# Designing a minibinder for adenylate kinase isoenzyme 6 homolog

The target is a eukaryotic adenylate kinase isoenzyme 6 homolog.

Target sequence: MSARPPNILVTGTPGTGKTTTSQMVAEQAGLTYINVGDWVKQHELHSGYDEEHEALIIDEDKVVDALEDVVAAGGCLVDYHSCDFFPERWFDLVVVLQTDNTVLYERLERRGYPQAKITENVECEIMMVLLQEAHDSYDQDRV

Starting binder: QSSSSLNPAYHINHSGYSPKYARLFKKFAQLMQAAVDEEDEEKKAELQREIIKVAKEIIKEAEKQ

In silico complex, binder last:
């Protein structure tokens, strides 16, 4: 039996470059591009809207259930700003994109984001960096 | 400031990958980070073409696993 094509998660702080690059790469390399945010909206897998953070409240279990068959086929490039609720077995590679905090701050200000949302996104980027440093220090493969 | 030394965070979620497959994954992550950071559209397009090439190599190498 041949191994399935790889599944790759590209995550990180929201930005126009991540989605555009991910979609182009997937389409031209022959991977199935999945934007989880768009998928949630299209399949109505959200339960409300968080006015304070200006973000959809998603039903994580329903998102996992909806994507399982597509991901099981392999060859997916999945694009989302979070990674903590996806089954780890889905992905062969998880890429956590990082942005310089100053650059991120300026990009979000130009978009007109509320100050509280800008601070939240910058803090999330710092936490992703810390998680990777822990992984690098603990450098263990899944066996 | 001194953040230019940051590398992309990535996790390869499989034991038993060939060294070549693992190197291609690492290169993919590095190129993705570089393309996202690049503001010059011409240089960004060059990086994107490199990512596509690496992604195709990853798909081809996966068939050998």

Every structure and binding outcome here comes from computation, and none has been measured.

## The binder's strand and its surroundings

Step 1 is Ala9Thr + Gln33Ile, which in the model seems to leave complex formation unaffected relative to the starting binder. Thr9 keeps the binder strand's backbone hydrogen bond to target Val96, but loses alanine's packing against Val96 and Gln132. On the binder's first helix, Ile33 still meets target Leu97 but cannot make glutamine's hydrogen bond to the Gln98 backbone. These contacts appear dispensable here. The starting design remains the parent sequence.

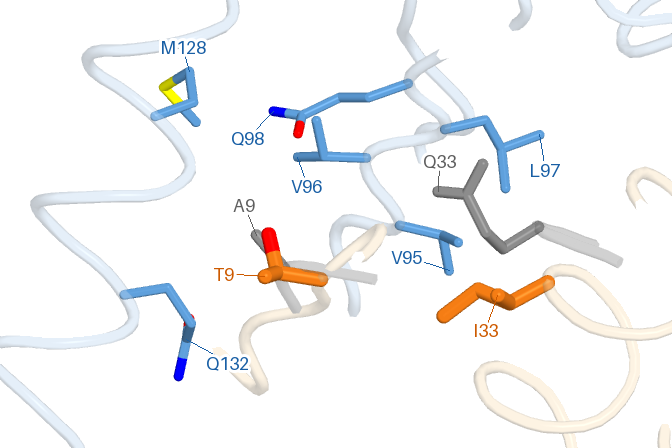
Ala9Thr + Gln33Ile near target Val96, Leu97, Gln98 and Gln132, with old side chains in gray, new ones in orange and target residues in blue. Each close-up shows one of several predicted models, with close polar atoms joined by dashes; only those that persist from model to model count as bonds in the text.

Step 2 introduces His11Phe, and the binder is predicted to bind more strongly. His11, on the binder's strand, offers only a backbone hydrogen bond to target Val94. Phenylalanine keeps that bond and lays its ring against target Val94, Ala134, His135, Tyr138 and Asp139. A nonpolar ring probably suits this partly hydrophobic surface between the target's strand and helix better than histidine does. Elsewhere, binder Val36 gains a backbone hydrogen bond to target Arg107, while binder Tyr10 loses one to target Gln132. His11Phe joins the parent sequence.

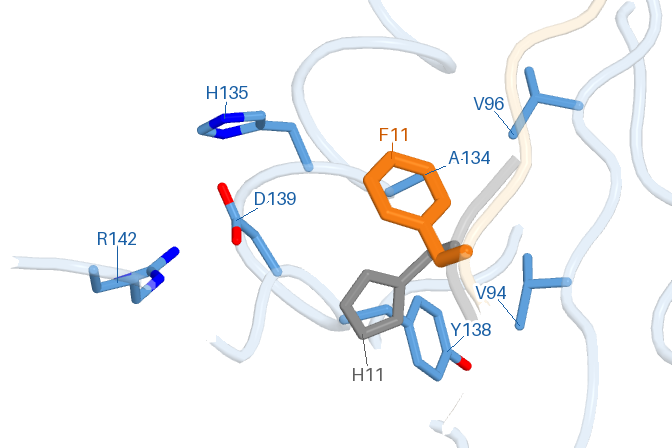
His11Phe beside target Val94, Ala134, His135, Tyr138 and Asp139.

In step 3, with Ala9Arg + Tyr10Asp, the modelled binder appears to hold the target less tightly. Binder position 9 gives up its backbone bond to target Val96 and its contact with Leu131, resting against Gln98 instead. Binder Asp10 hydrogen-bonds to the target's Val96 backbone, where tyrosine lay against Leu93. The binder shifts, and its Phe11 loses target Ala134 and Tyr138. Charged side chains may disturb pairing with this hydrophobic target strand, though the two mutations cannot be separated. Both are dropped.

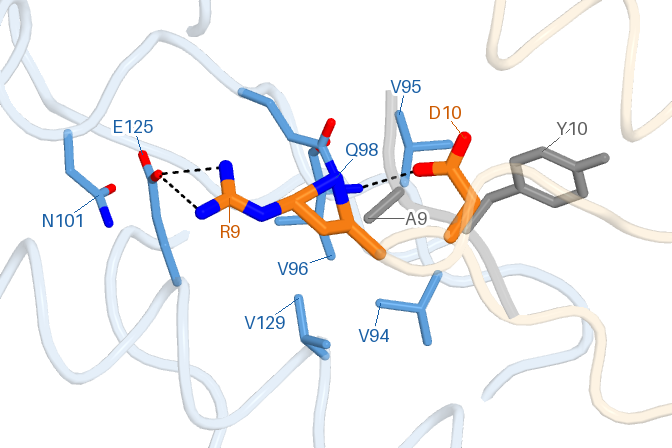
Ala9Arg + Tyr10Asp, with the old binder laid onto the new pose, near target Val94, Val95, Val96 and Gln98.

## The face of the binder's helices

For step 4, Met32Arg + Ile59Val, modeling suggests a large loss of affinity. In the parent sequence, Met32 on the first helix sits against target Val10, Thr21 and Leu97, while Ile59 on the second meets target Leu31. The variant has no reliable placement on the target, so there are no new contacts to read. Putting a charge into methionine's mostly nonpolar site is the likelier cause, but the shorter valine could contribute. Neither is kept.

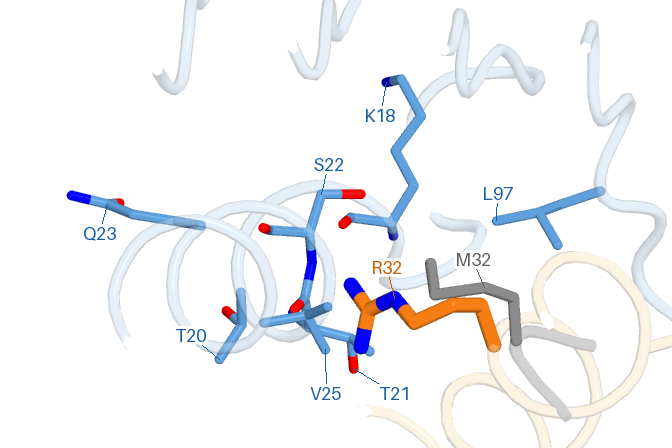
Met32Arg, with the variant laid onto the earlier pose, near target Lys18, Thr21, Ser22, Val25 and Leu97.

Step 5, the Phe28Ala variant, has a predicted affinity similar to that of the parent sequence. The ring on the binder's first helix covers target Ile8, Leu93 and Val95, whereas alanine makes no consistent contact. Removing that much hydrophobic packing would normally cost something, and the contacts don't explain why it is tolerated. The parent sequence keeps Phe28.

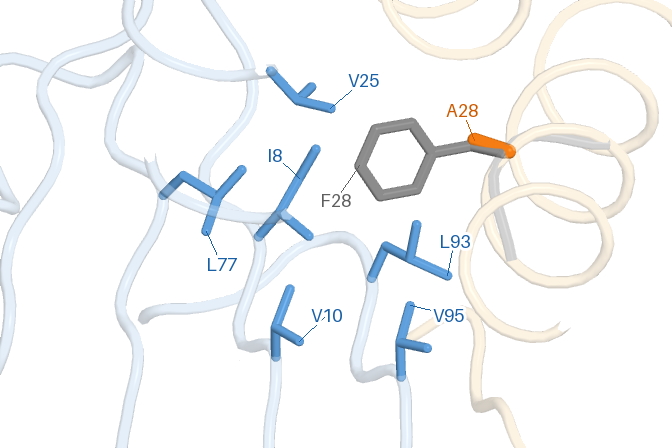
Phe28Ala facing target Ile8, Leu93 and Val95.

## The strand edge and the helix flanks

Step 6, Tyr10Ile + Ala22Arg, seems to favor complex formation in the model, relative to the parent sequence. Binder Tyr10 rests on target Leu93, while isoleucine only grazes Leu93 and Val94. Position 22, on the first helix, stays clear of the target with either side chain. Binder Ala9 regains its packing against target Val96. Isoleucine's preference for strands might help the pairing, but the contacts explain little and neither mutation is tested alone. Both enter the parent sequence.

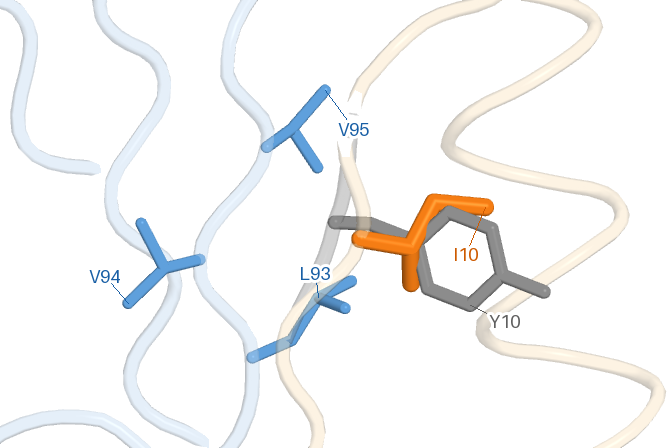
Tyr10Ile alongside target Leu93, Val94 and Val95.

Given Lys60Val + Glu63Lys in step 7, the binder is expected to bind about as strongly as before. Both positions lie on its second helix, without lasting target contact before or after, which probably explains the indifference to their charges. Binder Phe11 picks up target Gln140 with no evident benefit. The parent sequence stands.

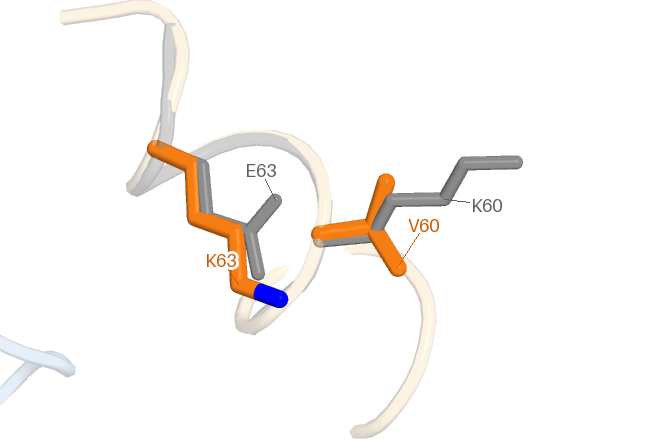
Lys60Val + Glu63Lys, with no target residue close enough to be drawn.

Step 8 brings Ala9Thr + Phe25Val, and the binder appears to bind less tightly in the prediction. Binder Thr9 retains the backbone bond to target Val96, but its packing moves to Leu131. On the first helix, Phe25 spans target Pro6, Asp92 and Leu93, while valine reaches only Leu93. Binder Tyr17 also loses its packing on target Asp92, and binder Ile58 leaves target Pro6 as binder Ala62 meets it. Because Ala9Thr is tolerated in step 1, the missing ring is the stronger suspect, though the backgrounds differ. The pair is discarded.

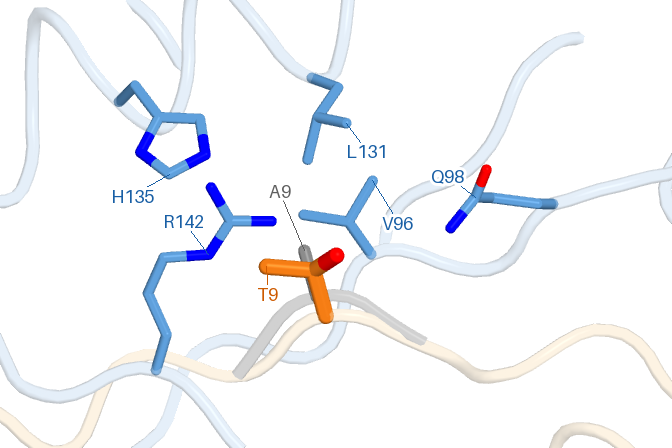
Ala9Thr near target Val96, Gln98, Leu131 and His135.

With Ile58Leu in step 9, modeling suggests that the binder retains its affinity. Isoleucine on the second helix packs against target Pro6, whereas leucine only brushes Pro6 and Ile8. Binder Phe28 also slips away from target Leu93 and Val95. The swap preserves size and hydrophobicity, which may be all this spot needs. Ile58 stays.

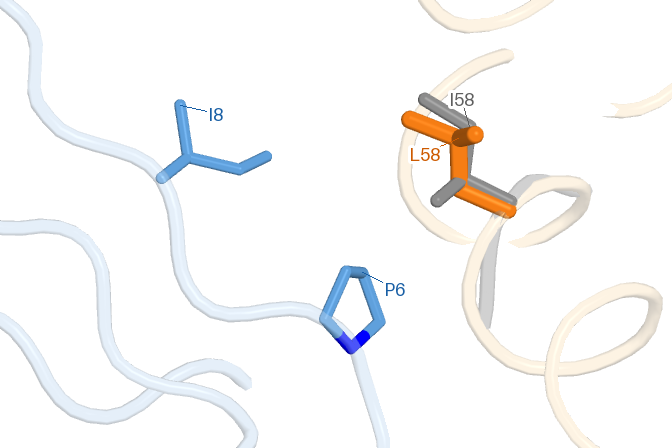
Ile58Leu next to target Pro6 and Ile8.

## Around the target's strand and its flanking loops

Step 10 is the Gln33Trp variant, whose predicted affinity is lower than that of the parent sequence. Like glutamine, tryptophan hydrogen-bonds to the backbone of target Gln98, but the packing on Leu97 disappears. In the binder's neighboring loop, Leu6 loses target Thr99 and Asn7 loses its backbone bond to target Gln98. Binder Phe11 leaves target Val96, although binder Val36 gains target Thr21. Since isoleucine is tolerated at position 33, the likely trouble is the bulky ring crowding this junction. Gln33 is retained.

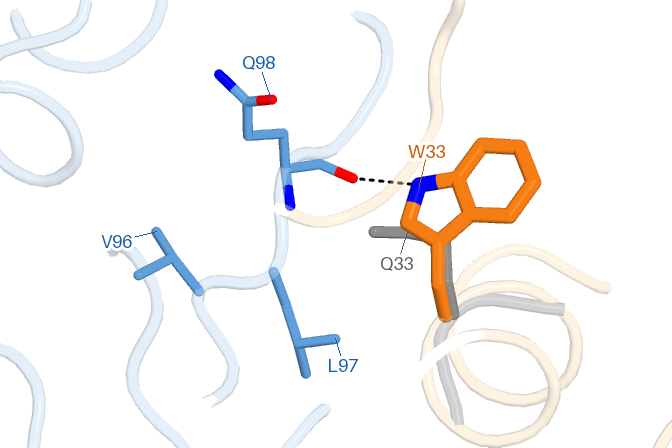
Gln33Trp beside target Val96, Leu97 and Gln98.

Step 11, Phe11Val + Tyr17Arg, seems to disfavor complex formation in the model. Binder Val11 loses the ring's packing on target Val94, Val96, Ala134, His135 and Tyr138, and its backbone bonds to Asp141 instead of Val94. The strand slips in register: binder Pro8 and Ile10 now pair with target Val96 and Val94, in place of binder positions 9 and 11.

In the binder's loop, Tyr17 hydrogen-bonds to and packs against target Asp92. Arginine makes no salt bridge there and only skims target Arg4. The slip fits the idea that Phe11 anchors the strand, but either mutation could contribute to the loss. Neither carries forward.

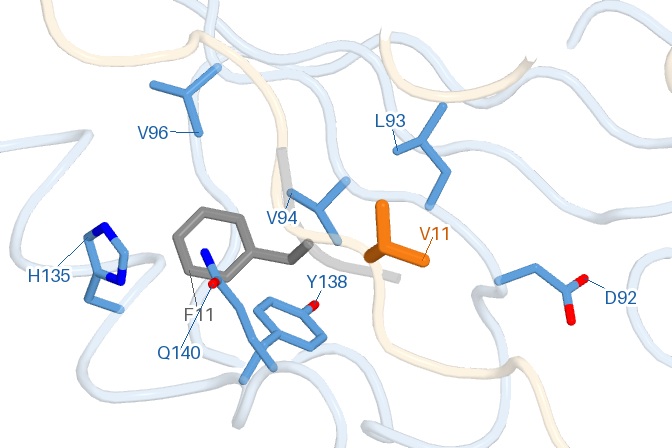
Phe11Val among target Val94, Val96, His135 and Tyr138.

## Positions along the helices and the N-terminal loop

Step 12 tries Glu63Lys alone, and the binder is predicted to bind just as strongly as the parent sequence. Neither side chain engages the target from the end of the second helix. As in step 7, reversing this charge seems to make little difference, so Glu63 remains.

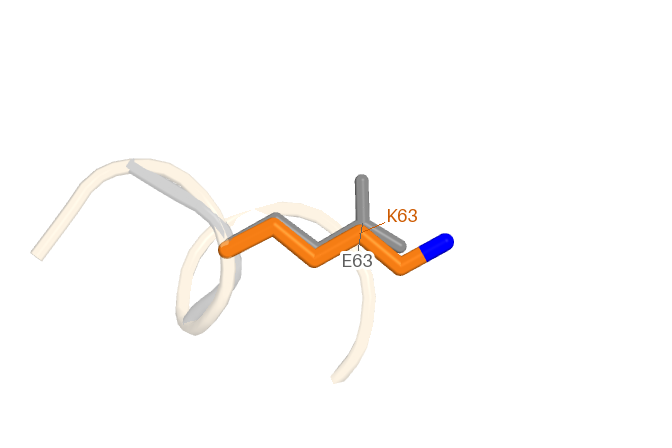
Glu63Lys, with no target residue near enough to be shown.

With Pro8Gly + Phe28Leu in step 13, the modelled binder appears to bind less tightly. Binder Pro8 lightly touches the target from Val95 to Gln98, and glycine skims just Val96 and Gln98. Binder Leu28 only grazes target Ile8 and Leu93. Packing is also lost between binder Leu6 and target Thr99, binder Ala9 and target Val96, and binder Met32 and target Thr21. Since alanine alone is tolerated at position 28, a plausible reading is that glycine loosens the loop leading into the binder's strand. Pro8Gly is never isolated, however. The parent sequence is unchanged.

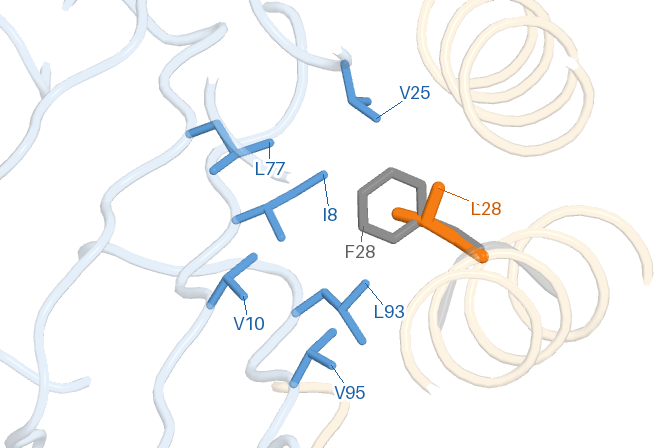
Phe28Leu facing target Ile8, Leu93 and Val95.

For step 14, Met32Lys, modeling suggests that the binder loses affinity by a wide margin. Binder Met32 nestles against target Val10 and Thr21, and with lysine there the complex can no longer be placed with confidence. Lysine is similarly long and flexible, so the cost probably comes from burying its charge. This single mutation also supports arginine as the main problem in step 4. Met32 stays.

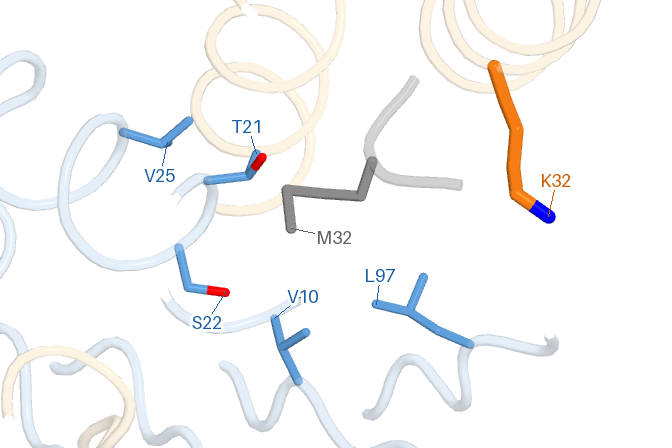
Met32Lys, with the variant laid onto the earlier pose, near target Val10, Thr21, Val25 and Leu97.

Step 15, the Leu6Arg + Phe28Val variant, has a computed affinity similar to that of the parent sequence. Binder Leu6 lies against target Thr99 and Asp100, while arginine moves to Gln98. Binder Val28 retains only a faint contact with target Leu93, and binder Met32 loses target Thr21. This polar target loop may accept either side chain at position 6, and the result again suggests that position 28 needs no ring. Neither mutation is adopted.

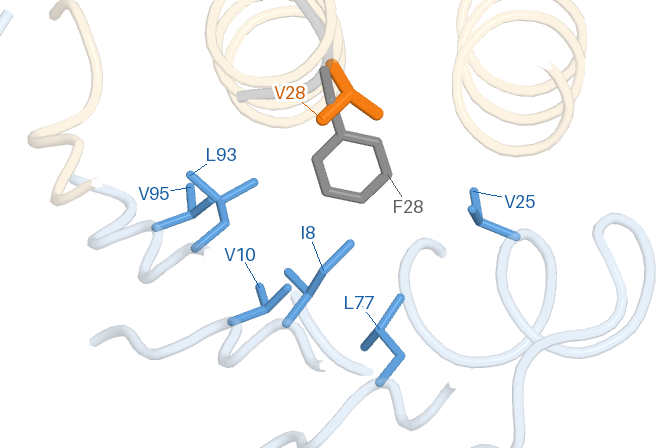
Phe28Val opposite target Ile8, Leu93 and Val95.

Step 16, Asp37Glu, seems to leave predicted complex formation unaffected. On the binder's first helix, aspartate sits at the fringe of target Gln98 and Arg107, and glutamate only brushes Arg107. The charge is conserved, and the extra length produces no salt bridge. Binder Phe28 loses target Leu93 at no apparent cost. Asp37 remains.

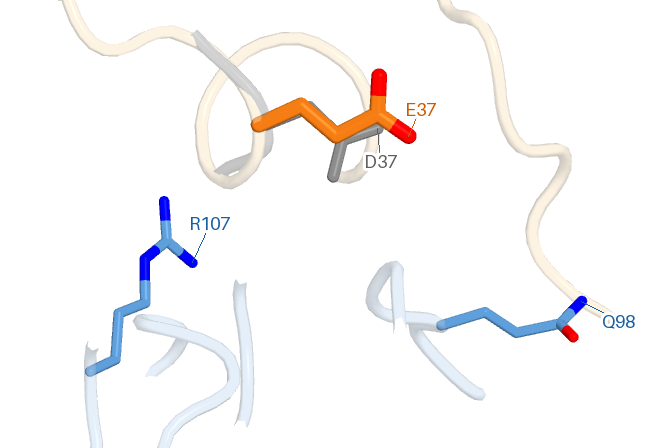
Asp37Glu near target Gln98 and Arg107.

## The interface as a whole

The best design is the parent sequence from step 6, carrying Tyr10Ile + His11Phe + Ala22Arg. It is predicted to bind far better than the starting binder, with a confidently modelled interface.

Final binder: QSSSSLNPAIFINHSGYSPKYRRLFKKFAQLMQAAVDEEDEEKKAELQREIIKVAKEIIKEAEKQ

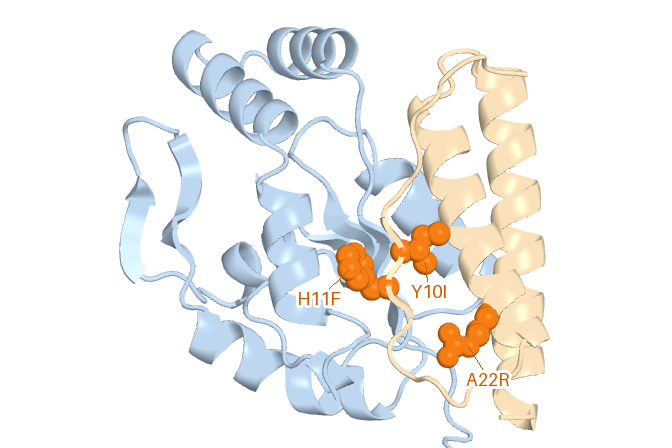
The whole final complex, with the target in pale blue, the binder in pale orange and the side chains that differ from the start as orange spheres.

The predictions favor a binder strand whose positions 9 and 11 pair through their backbones with target Val96 and Val94. Position 11 does best with phenylalanine, reaching target Ala134, His135 and Tyr138. Position 9 suits a small side chain, and position 10 an uncharged one such as isoleucine. On the first helix, the models favor nonpolar Met32 against target Val10 and Thr21, and a moderately sized residue at position 33 beside target Leu97.

Paired mutations give weaker support for keeping binder Pro8, Tyr17 against target Asp92, and Phe25 over target Pro6 and Leu93. Binder Asn13, bonded to the target backbone at Glu88, Phe91 and Asp92, and binder Ile52, against target Val25, Gln28 and Ala29, also form part of the interface but are untested. Binder positions 6, 28, 37, 58, 60 and 63 appear to allow some variation.

Above all, the predictions argue against a positive charge at binder position 32. They also disfavor tryptophan at 33, charges at 9 and 10 together, and mutation pairs that remove the rings at 11 and 17 or at 25.